# Mutations in a minibinder designed against a HAD-IA family hydrolase

The target is a HAD-IA family hydrolase from Desulfovibrionaceae.

Target sequence: MNMKYPGAVLFDMDGVIFDSEPIHERIFIEYAAELGFVCPPEEYRHLIGTSSVTQWRLMKEKHHLPDAPQALSDEKMAHYKTFLAASSGLRPISGIPTLLNDLTMHDIPFALASSNTTDVIEATLKAIGLHTVITTIVGGNDVPQAKPAPDIFLLAAKKLKVPPKDCLVIEDSTNGILAARRAGMRSLGFNNPNSPGQQLHTADFECSSLEGLTVNELCHIFTHPPK

Starting binder sequence: GDIEVKLMQLEEVYDILLEYFSEEKREEFRRRIEEFKERFLPLGDEFTLEQLYEIQDVQDSISKDMKRTYYEATGDDRYLDQ

Modelled complex:
Amino acid sequence: MNMKYPGAVLFDMDGVIFDSEPIHERIFIEYAAELGFVCPPEEYRHLIGTSSVTQWRLMKEKHHLPDAPQALSDEKMAHYKTFLAASSGLRPISGIPTLLNDLTMHDIPFALASSNTTDVIEATLKAIGLHTVITTIVGGNDVPQAKPAPDIFLLAAKKLKVPPKDCLVIEDSTNGILAARRAGMRSLGFNNPNSPGQQLHTADFECSSLEGLTVNELCHIFTHPPK
Amino acid sequence: GDIEVKLMQLEEVYDILLEYFSEEKREEFRRRIEEFKERFLPLGDEFTLEQLYEIQDVQDSISKDMKRTYYEATGDDRYLDQ
């Protein structure tokens, strides 16, 4: 049997490394209240999947806010970064530290590829204690096109000097799985309960937990044909 | 843009499942995806909140019908709850 290990693993951050969506929802709703309006959770759920600037354009229109959508988006992100800097006890998603250690022990390089800007990525990694473990980073500001364009994963693979066909992407989002496919990479879709409504069926494999995931299990993905 | 992504998602579901569709269903879903494109793609990034709800409803309807057609053809319910 030809056993295939991934040549590299490329991690999304939000919903894979760090369970950020509940925090983004909280900050959004609190910032809305500061601006003088209520955003019901069910309305927020319809905004998930649109860009932050689009979300705030829609809120500006509905609630007659004077600020530009970009300024609203930037201020909400500033609240998020303040939360990260002030917090203690934030942890990676369960299973991630063990997997990173297993990858290290097998000499399999890894990188983080996130739609966030590099400063948010660094703040997040520092807040969860992984800033010295994950040192190869590609942020949304490093590429001309966001997911589902493949750019972010292609740049991450280039930084690791591993061809795309040898890379495995771990993602929790519809856009991320599509980006991995367009990059010519295999993918593992993580069904994170805090990322509802994602369509991960195009991933090569899916899982409901990262707990106990090992390099040997990733080899299974590379041994079997893609979906 | 956001609408382009939703269109790509529909096309991907179609491409993955089309071998399980009858010729009539292939034509039905191709037509509905083209109608989605013609109706919503011109909005670009300027859609209203009400239009966003409508875009999501139409996308969900097409996607669910494709997944149900797959289930009816195969007995495999893996996609019905996604």

All structures and effects on binding described here are computed with a model rather than measured.

## Binder helices 1 and 3 and the loop before helix 3

The first variant changes leucine 49 to tyrosine and leucine 52 to isoleucine in binder helix 3. Relative to the parent sequence, here the starting design, the predicted interaction is much weaker. In the parent, these leucines rest against target Leu58 and Thr50, respectively, whereas the variant cannot be placed reliably on the target. A bulkier ring or a β-branched side chain may fit this patch poorly.

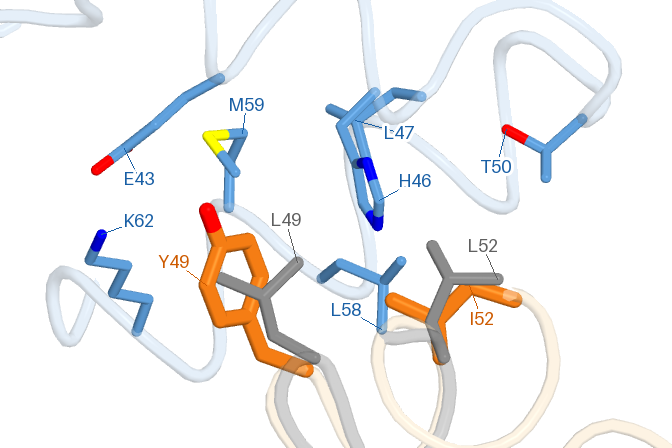
Leucine 49 to tyrosine and leucine 52 to isoleucine near target Thr50 and Leu58, with old side chains in gray, new ones in orange and target residues in blue. Each close-up shows one of several predicted models, with close polar atoms joined by dashes; the text follows the consensus of the predictions, so the two can differ.

After mutation of glutamate 12 to proline in helix 1 and leucine 49 to phenylalanine, the modelled interface is less stable. Binder Glu12 forms a salt bridge with target Arg181 and lies against Leu178 and Thr202, of which proline keeps only Leu178. Binder Phe49 extends its contacts from target Leu58 to Glu43, Leu47 and Met59. The lost charge, or proline's tendency to distort helices, may outweigh this wider packing.

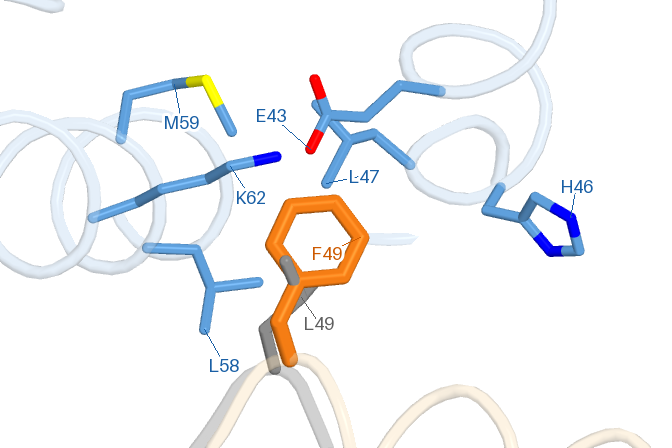
Leucine 49 to phenylalanine, with target Glu43, Leu47, Leu58 and Met59.

With valine 5 to isoleucine in helix 1 and serine 63 to lysine in helix 3, the binder is expected to bind much as before. Isoleucine meets target Pro148 as valine does, and lysine, like serine, only grazes target Gln199. The parent is retained.

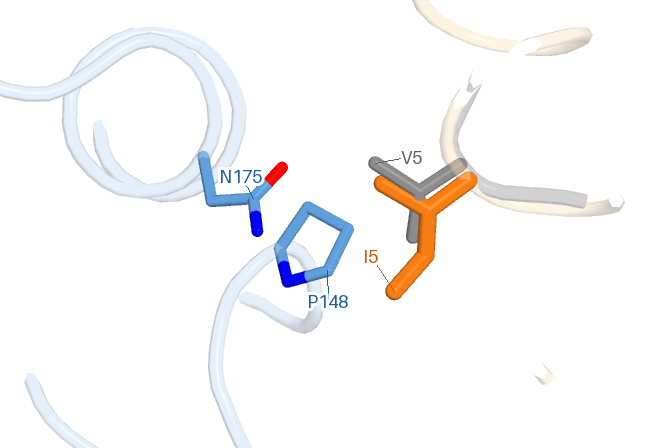
Valine 5 to isoleucine, with target Pro148 and Asn175.

Changing valine 13 to histidine in helix 1 and lysine 67 to histidine in helix 3 seems to leave predicted affinity intact. Binder His13 lies against target His201 and hydrogen-bonds to it, where valine makes only glancing contact. Binder position 67, however, loses its hydrogen bond to target Gln199. The two effects may cancel, and neither mutation is kept.

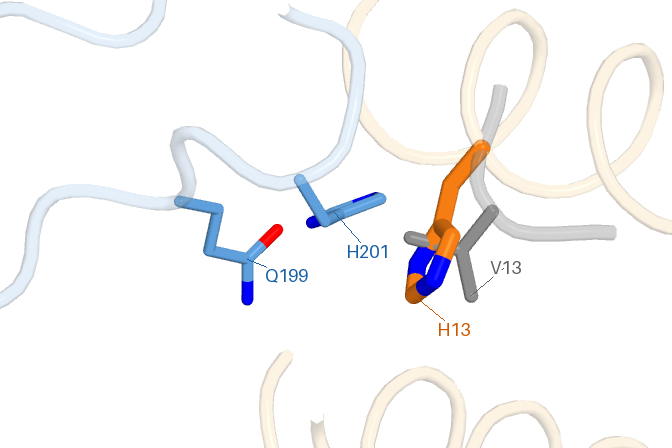
Valine 13 to histidine, with target Gln199 and His201.

For leucine 52 to methionine with tyrosine 53 to leucine, both in helix 3, the prediction is a large loss in affinity. Methionine keeps target Thr50 and also reaches Leu47 and Leu58, while leucine takes over the tyrosine's contact with target His46. These contacts do not explain the loss, although side-chain shape may matter here.

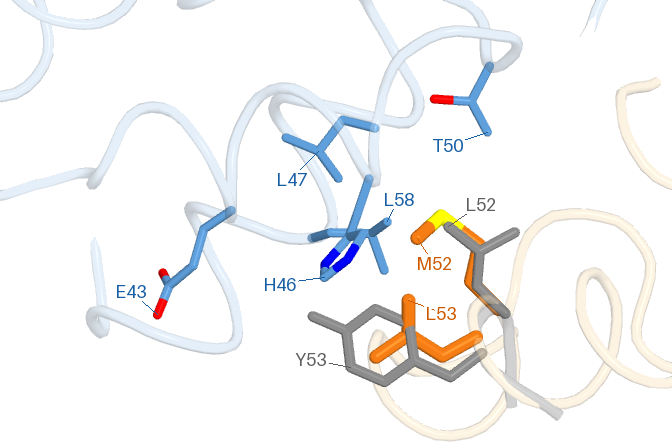
Leucine 52 to methionine and tyrosine 53 to leucine, with target His46, Leu47, Thr50 and Leu58.

Relative to the parent sequence, glutamate 12 to asparagine with phenylalanine 47 to serine, in the loop before helix 3, makes the predicted interaction much weaker. No dependable binding mode emerges. Asparagine cannot form a salt bridge with target Arg181, and serine lacks the ring that covers target Thr54, so either mutation could be responsible.

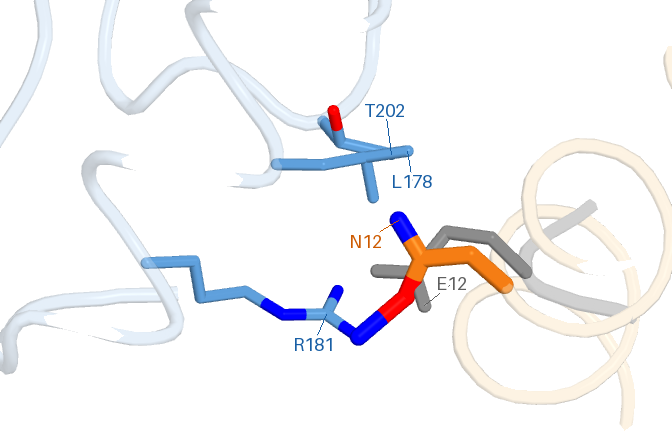
Glutamate 12 to asparagine, with target Leu178, Arg181 and Thr202.

The modelled interface after glutamate 12 to arginine and phenylalanine 47 to methionine is far less stable. The binder's position is again uncertain. In the parent's arrangement, arginine would put a positive charge beside target Arg181, and methionine would remove the ring from target Thr54.

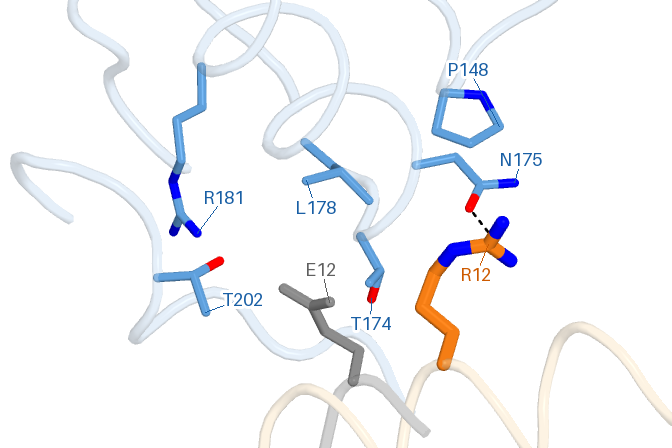
Glutamate 12 to arginine, with target Leu178, Arg181 and Thr202.

With phenylalanine 47 to methionine and glutamine 56 to asparagine in helix 3, the binder is predicted to bind about as well as the parent, which is retained. Binder Met47 loses target Thr54 but keeps the backbone hydrogen bond to Arg57. Binder Asn56 packs less against target His46 yet still hydrogen-bonds to its backbone, and binder Asp2 gains contacts with target Ser51 and Thr54. Methionine's tolerance here points to Arg12 as the likelier problem in the preceding variant.

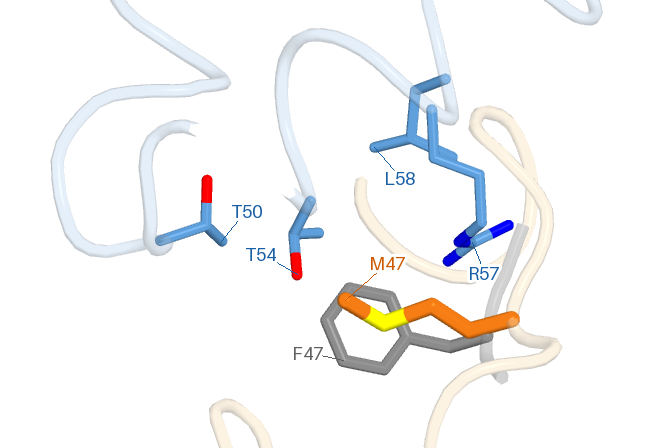
Phenylalanine 47 to methionine, with target Thr54 and Arg57.

Leucine 52 to isoleucine with tyrosine 53 to phenylalanine seems to diminish predicted affinity sharply. The parent's contacts with target Thr50 and His46 give way to an unresolved binding mode. Every variant so far that replaces binder Leu52 fares much worse, suggesting that leucine's shape is needed, though it is never changed alone.

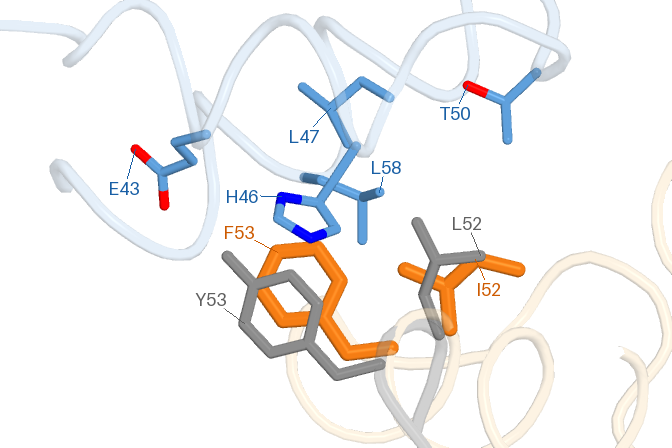
Leucine 52 to isoleucine and tyrosine 53 to phenylalanine, with target His46 and Thr50.

## The surface around target His201 and the binder's C-terminal tail

For leucine 17 to aspartate in helix 1 with aspartate 81 to asparagine in the tail, the prediction is a large gain in affinity. Binder Leu17 has no persistent target contact, whereas aspartate hydrogen-bonds to target His201, whose imidazole suits a carboxylate partner. Position 81 makes no lasting contact in either form. The binder also shifts: its Glu12 trades target Arg181 for Arg182, its Asp2 and Met8 meet target Thr54 and Leu178, and its Tyr79 leaves target His201. The new hydrogen bond plausibly helps, but the mutations are not separated. This variant becomes the parent sequence.

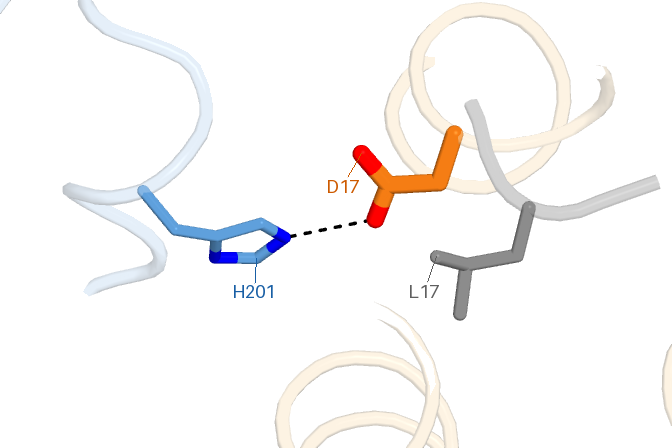
Leucine 17 to aspartate, with target His201.

Relative to the new parent, aspartate 17 to glutamate with tyrosine 53 to glutamate makes the predicted interaction weaker. Binder Glu17 still hydrogen-bonds to target His201, and Glu53 adds a hydrogen bond to target His46. However, binder Ile16, Lys67 and Tyr79 lose contacts with target Thr202, Gln198 and Ser208, respectively. The longer acid at 17 may displace its neighbours, or target His46 may prefer an aromatic partner.

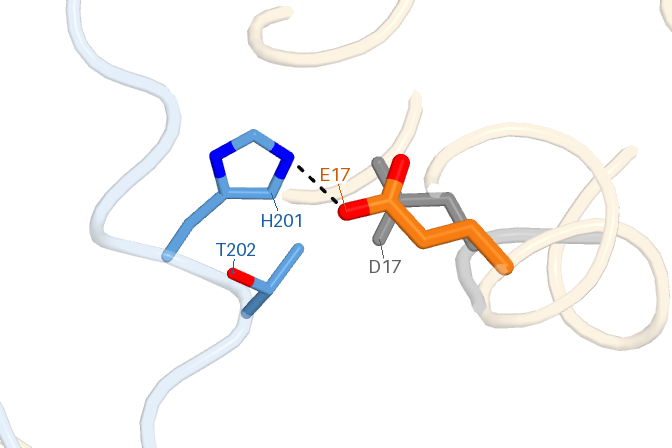
Aspartate 17 to glutamate, with target His201 and Thr202.

The modelled interface after isoleucine 16 to arginine in helix 1 and tyrosine 79 to aspartate in the tail is less stable. Binder Ile16 sits against target Arg181 and Thr202. Arginine keeps these contacts and hydrogen-bonds to the target His201 backbone, but brings its charge close to target Arg181 and Lys227. Binder Asp79 largely gives up the tyrosine's packing along target Glu206, Cys207 and Ser208, and loses its hydrogen bonds to Ser208. Repulsion and lost packing may both contribute.

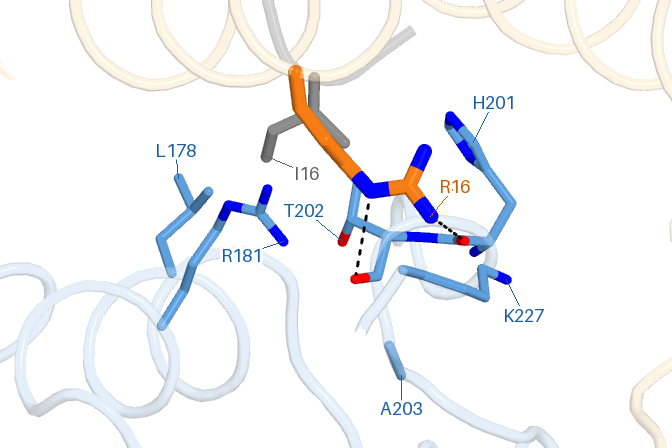
Isoleucine 16 to arginine, with target Arg181, His201, Thr202 and Lys227.

With phenylalanine 47 to isoleucine and tyrosine 70 to glycine in helix 3, the binder is expected to bind less avidly. Like methionine, isoleucine keeps the backbone bond to target Arg57 but loses Thr54. Glycine removes a ring that lies against target His201 and Lys227 and hydrogen-bonds to the latter, and it may also loosen the helix. Given the earlier tolerance of Met47, position 70 is the likelier cause.

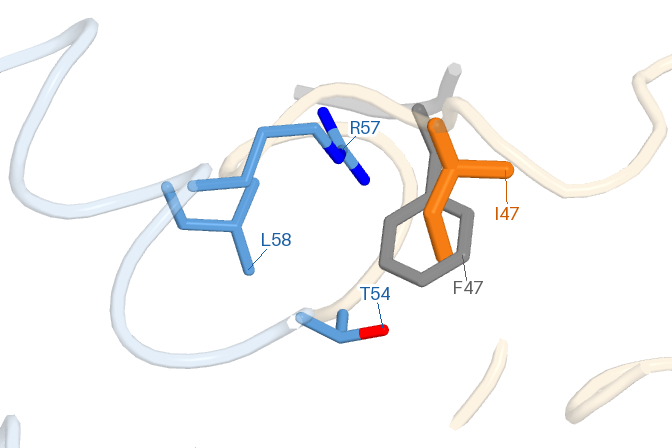
Phenylalanine 47 to isoleucine, with target Thr54, Arg57 and Leu58.

## Binder helix 1 and polar positions around helix 3

Glutamate 12 to glutamine with lysine 67 to arginine seems to diminish predicted affinity greatly. Glutamine keeps target Leu178 and hydrogen-bonds to Thr202, but the salt bridge to Arg182 disappears. Binder Arg67 hydrogen-bonds to target Gln199 in place of lysine's contacts with the Gln198 backbone and His201, and the binder shifts. Every replacement of Glu12 removes its charge and accompanies a loss, suggesting that an acid matters here, although a second mutation is always present.

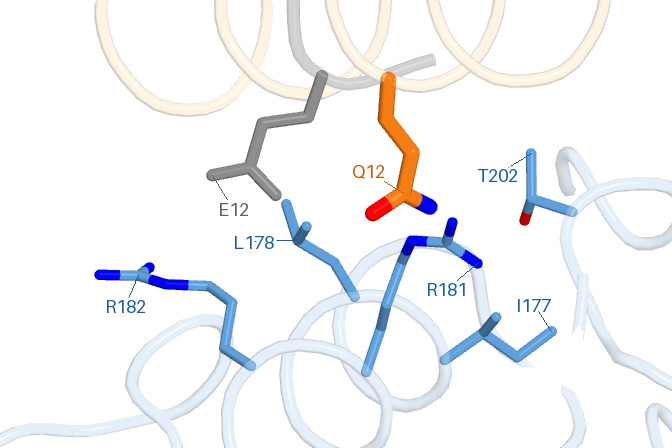
Glutamate 12 to glutamine, with target Leu178, Arg181, Arg182 and Thr202.

For valine 5 to glutamate with threonine 74 to arginine in helix 3, the prediction is a gain in affinity. Binder Val5 only brushes target Asn175, whereas the longer, polar glutamate hydrogen-bonds to its amide. Position 74 has no consistent target contact before or after. Binder Lys6 and Arg78 gain hydrogen bonds to the backbones of target Gly49 and Asp204, and binder Leu80 meets target Ile221, while Tyr79 loses contacts with target Ser208. Glu5 offers the more direct explanation, but Arg74 may act indirectly. Both mutations enter the parent sequence.

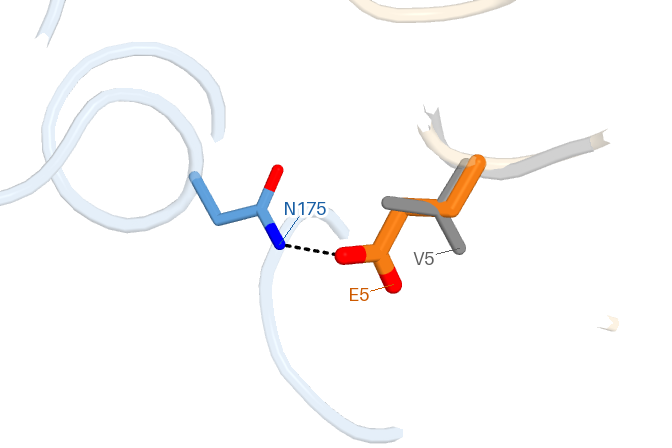
Valine 5 to glutamate, with target Asn175.

Relative to this parent, isoleucine 16 to aspartate with tyrosine 20 to methionine, both in helix 1, makes the predicted interaction weaker. Binder Asp16 keeps isoleucine's contacts and forms salt bridges with target Arg181 and Lys227. Position 20 stays clear of the target, and binder Met8 loses target Leu178. Since variants with either charge at 16 fare worse, nonpolar packing may be worth more there than ion pairing, although Met20 could also affect the fold.

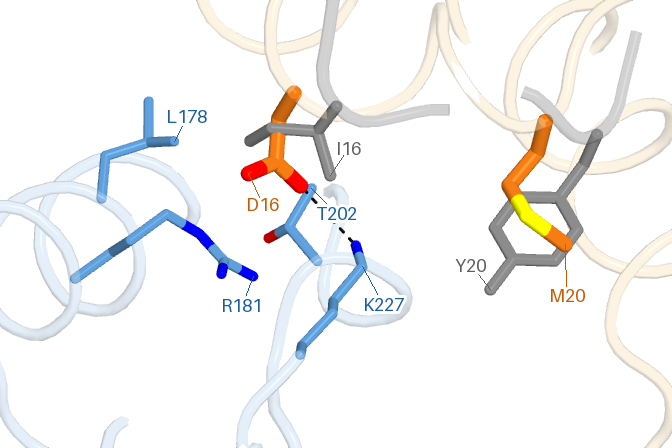
Isoleucine 16 to aspartate and tyrosine 20 to methionine, with target Leu178, Arg181, Thr202 and Lys227.

The modelled interface after glutamate 46 to aspartate in the loop and aspartate 60 to asparagine in helix 3 is about as stable as before. Binder Glu46 lies near the like charge of target Glu61, whereas the shorter aspartate merely skims target Arg57. Position 60 has no regular contact in either form. Any repulsion relieved appears minor, and the parent is retained.

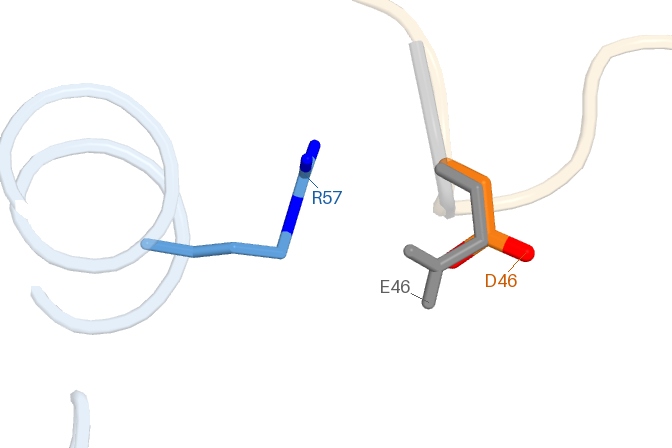
Glutamate 46 to aspartate, with target Arg57.

## The resulting interface

The best design carries valine 5 to glutamate, leucine 17 to aspartate, threonine 74 to arginine and aspartate 81 to asparagine. It is predicted to bind far better than the starting design, with a confidently modelled interface.

Final binder sequence: GDIEEKLMQLEEVYDIDLEYFSEEKREEFRRRIEEFKERFLPLGDEFTLEQLYEIQDVQDSISKDMKRTYYEARGDDRYLNQ

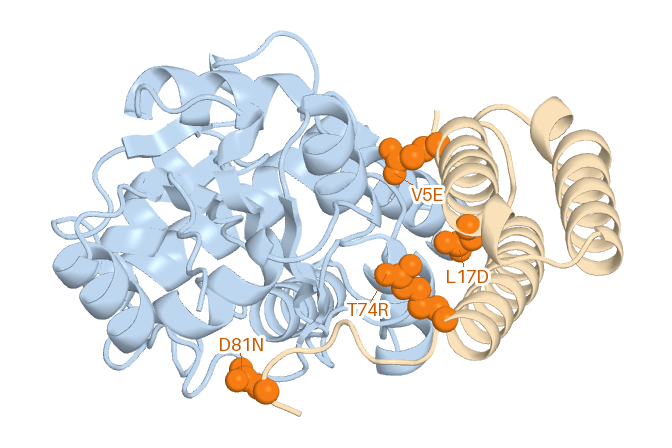
The final complex, with the target in pale blue, the binder in pale orange and side chains that differ from the start as orange spheres.

Along binder helix 1, the predictions favor an acid at 12 beside target Arg181 and Arg182, a short acid at 17 for target His201, a hydrogen-bond acceptor at 5 for target Asn175, and a nonpolar side chain at 16 against target Thr202. In helix 3, they favor leucines at 49 and 52 against target Leu58 and Thr50, and tyrosines at 53 and 70 against target His46 and His201. In the tail, binder Tyr79 and Leu80 supply aromatic and aliphatic packing along the target strand from Phe205 to Cys207. Binder position 47 bonds to target Arg57 through its backbone and appears to accept methionine.

The predictions disfavor removing the charge at binder position 12, adding a charge at 16, reshaping Leu52 or Tyr53, and stripping the rings from 70 or 79, with the caution that all these inferences rest on paired mutations.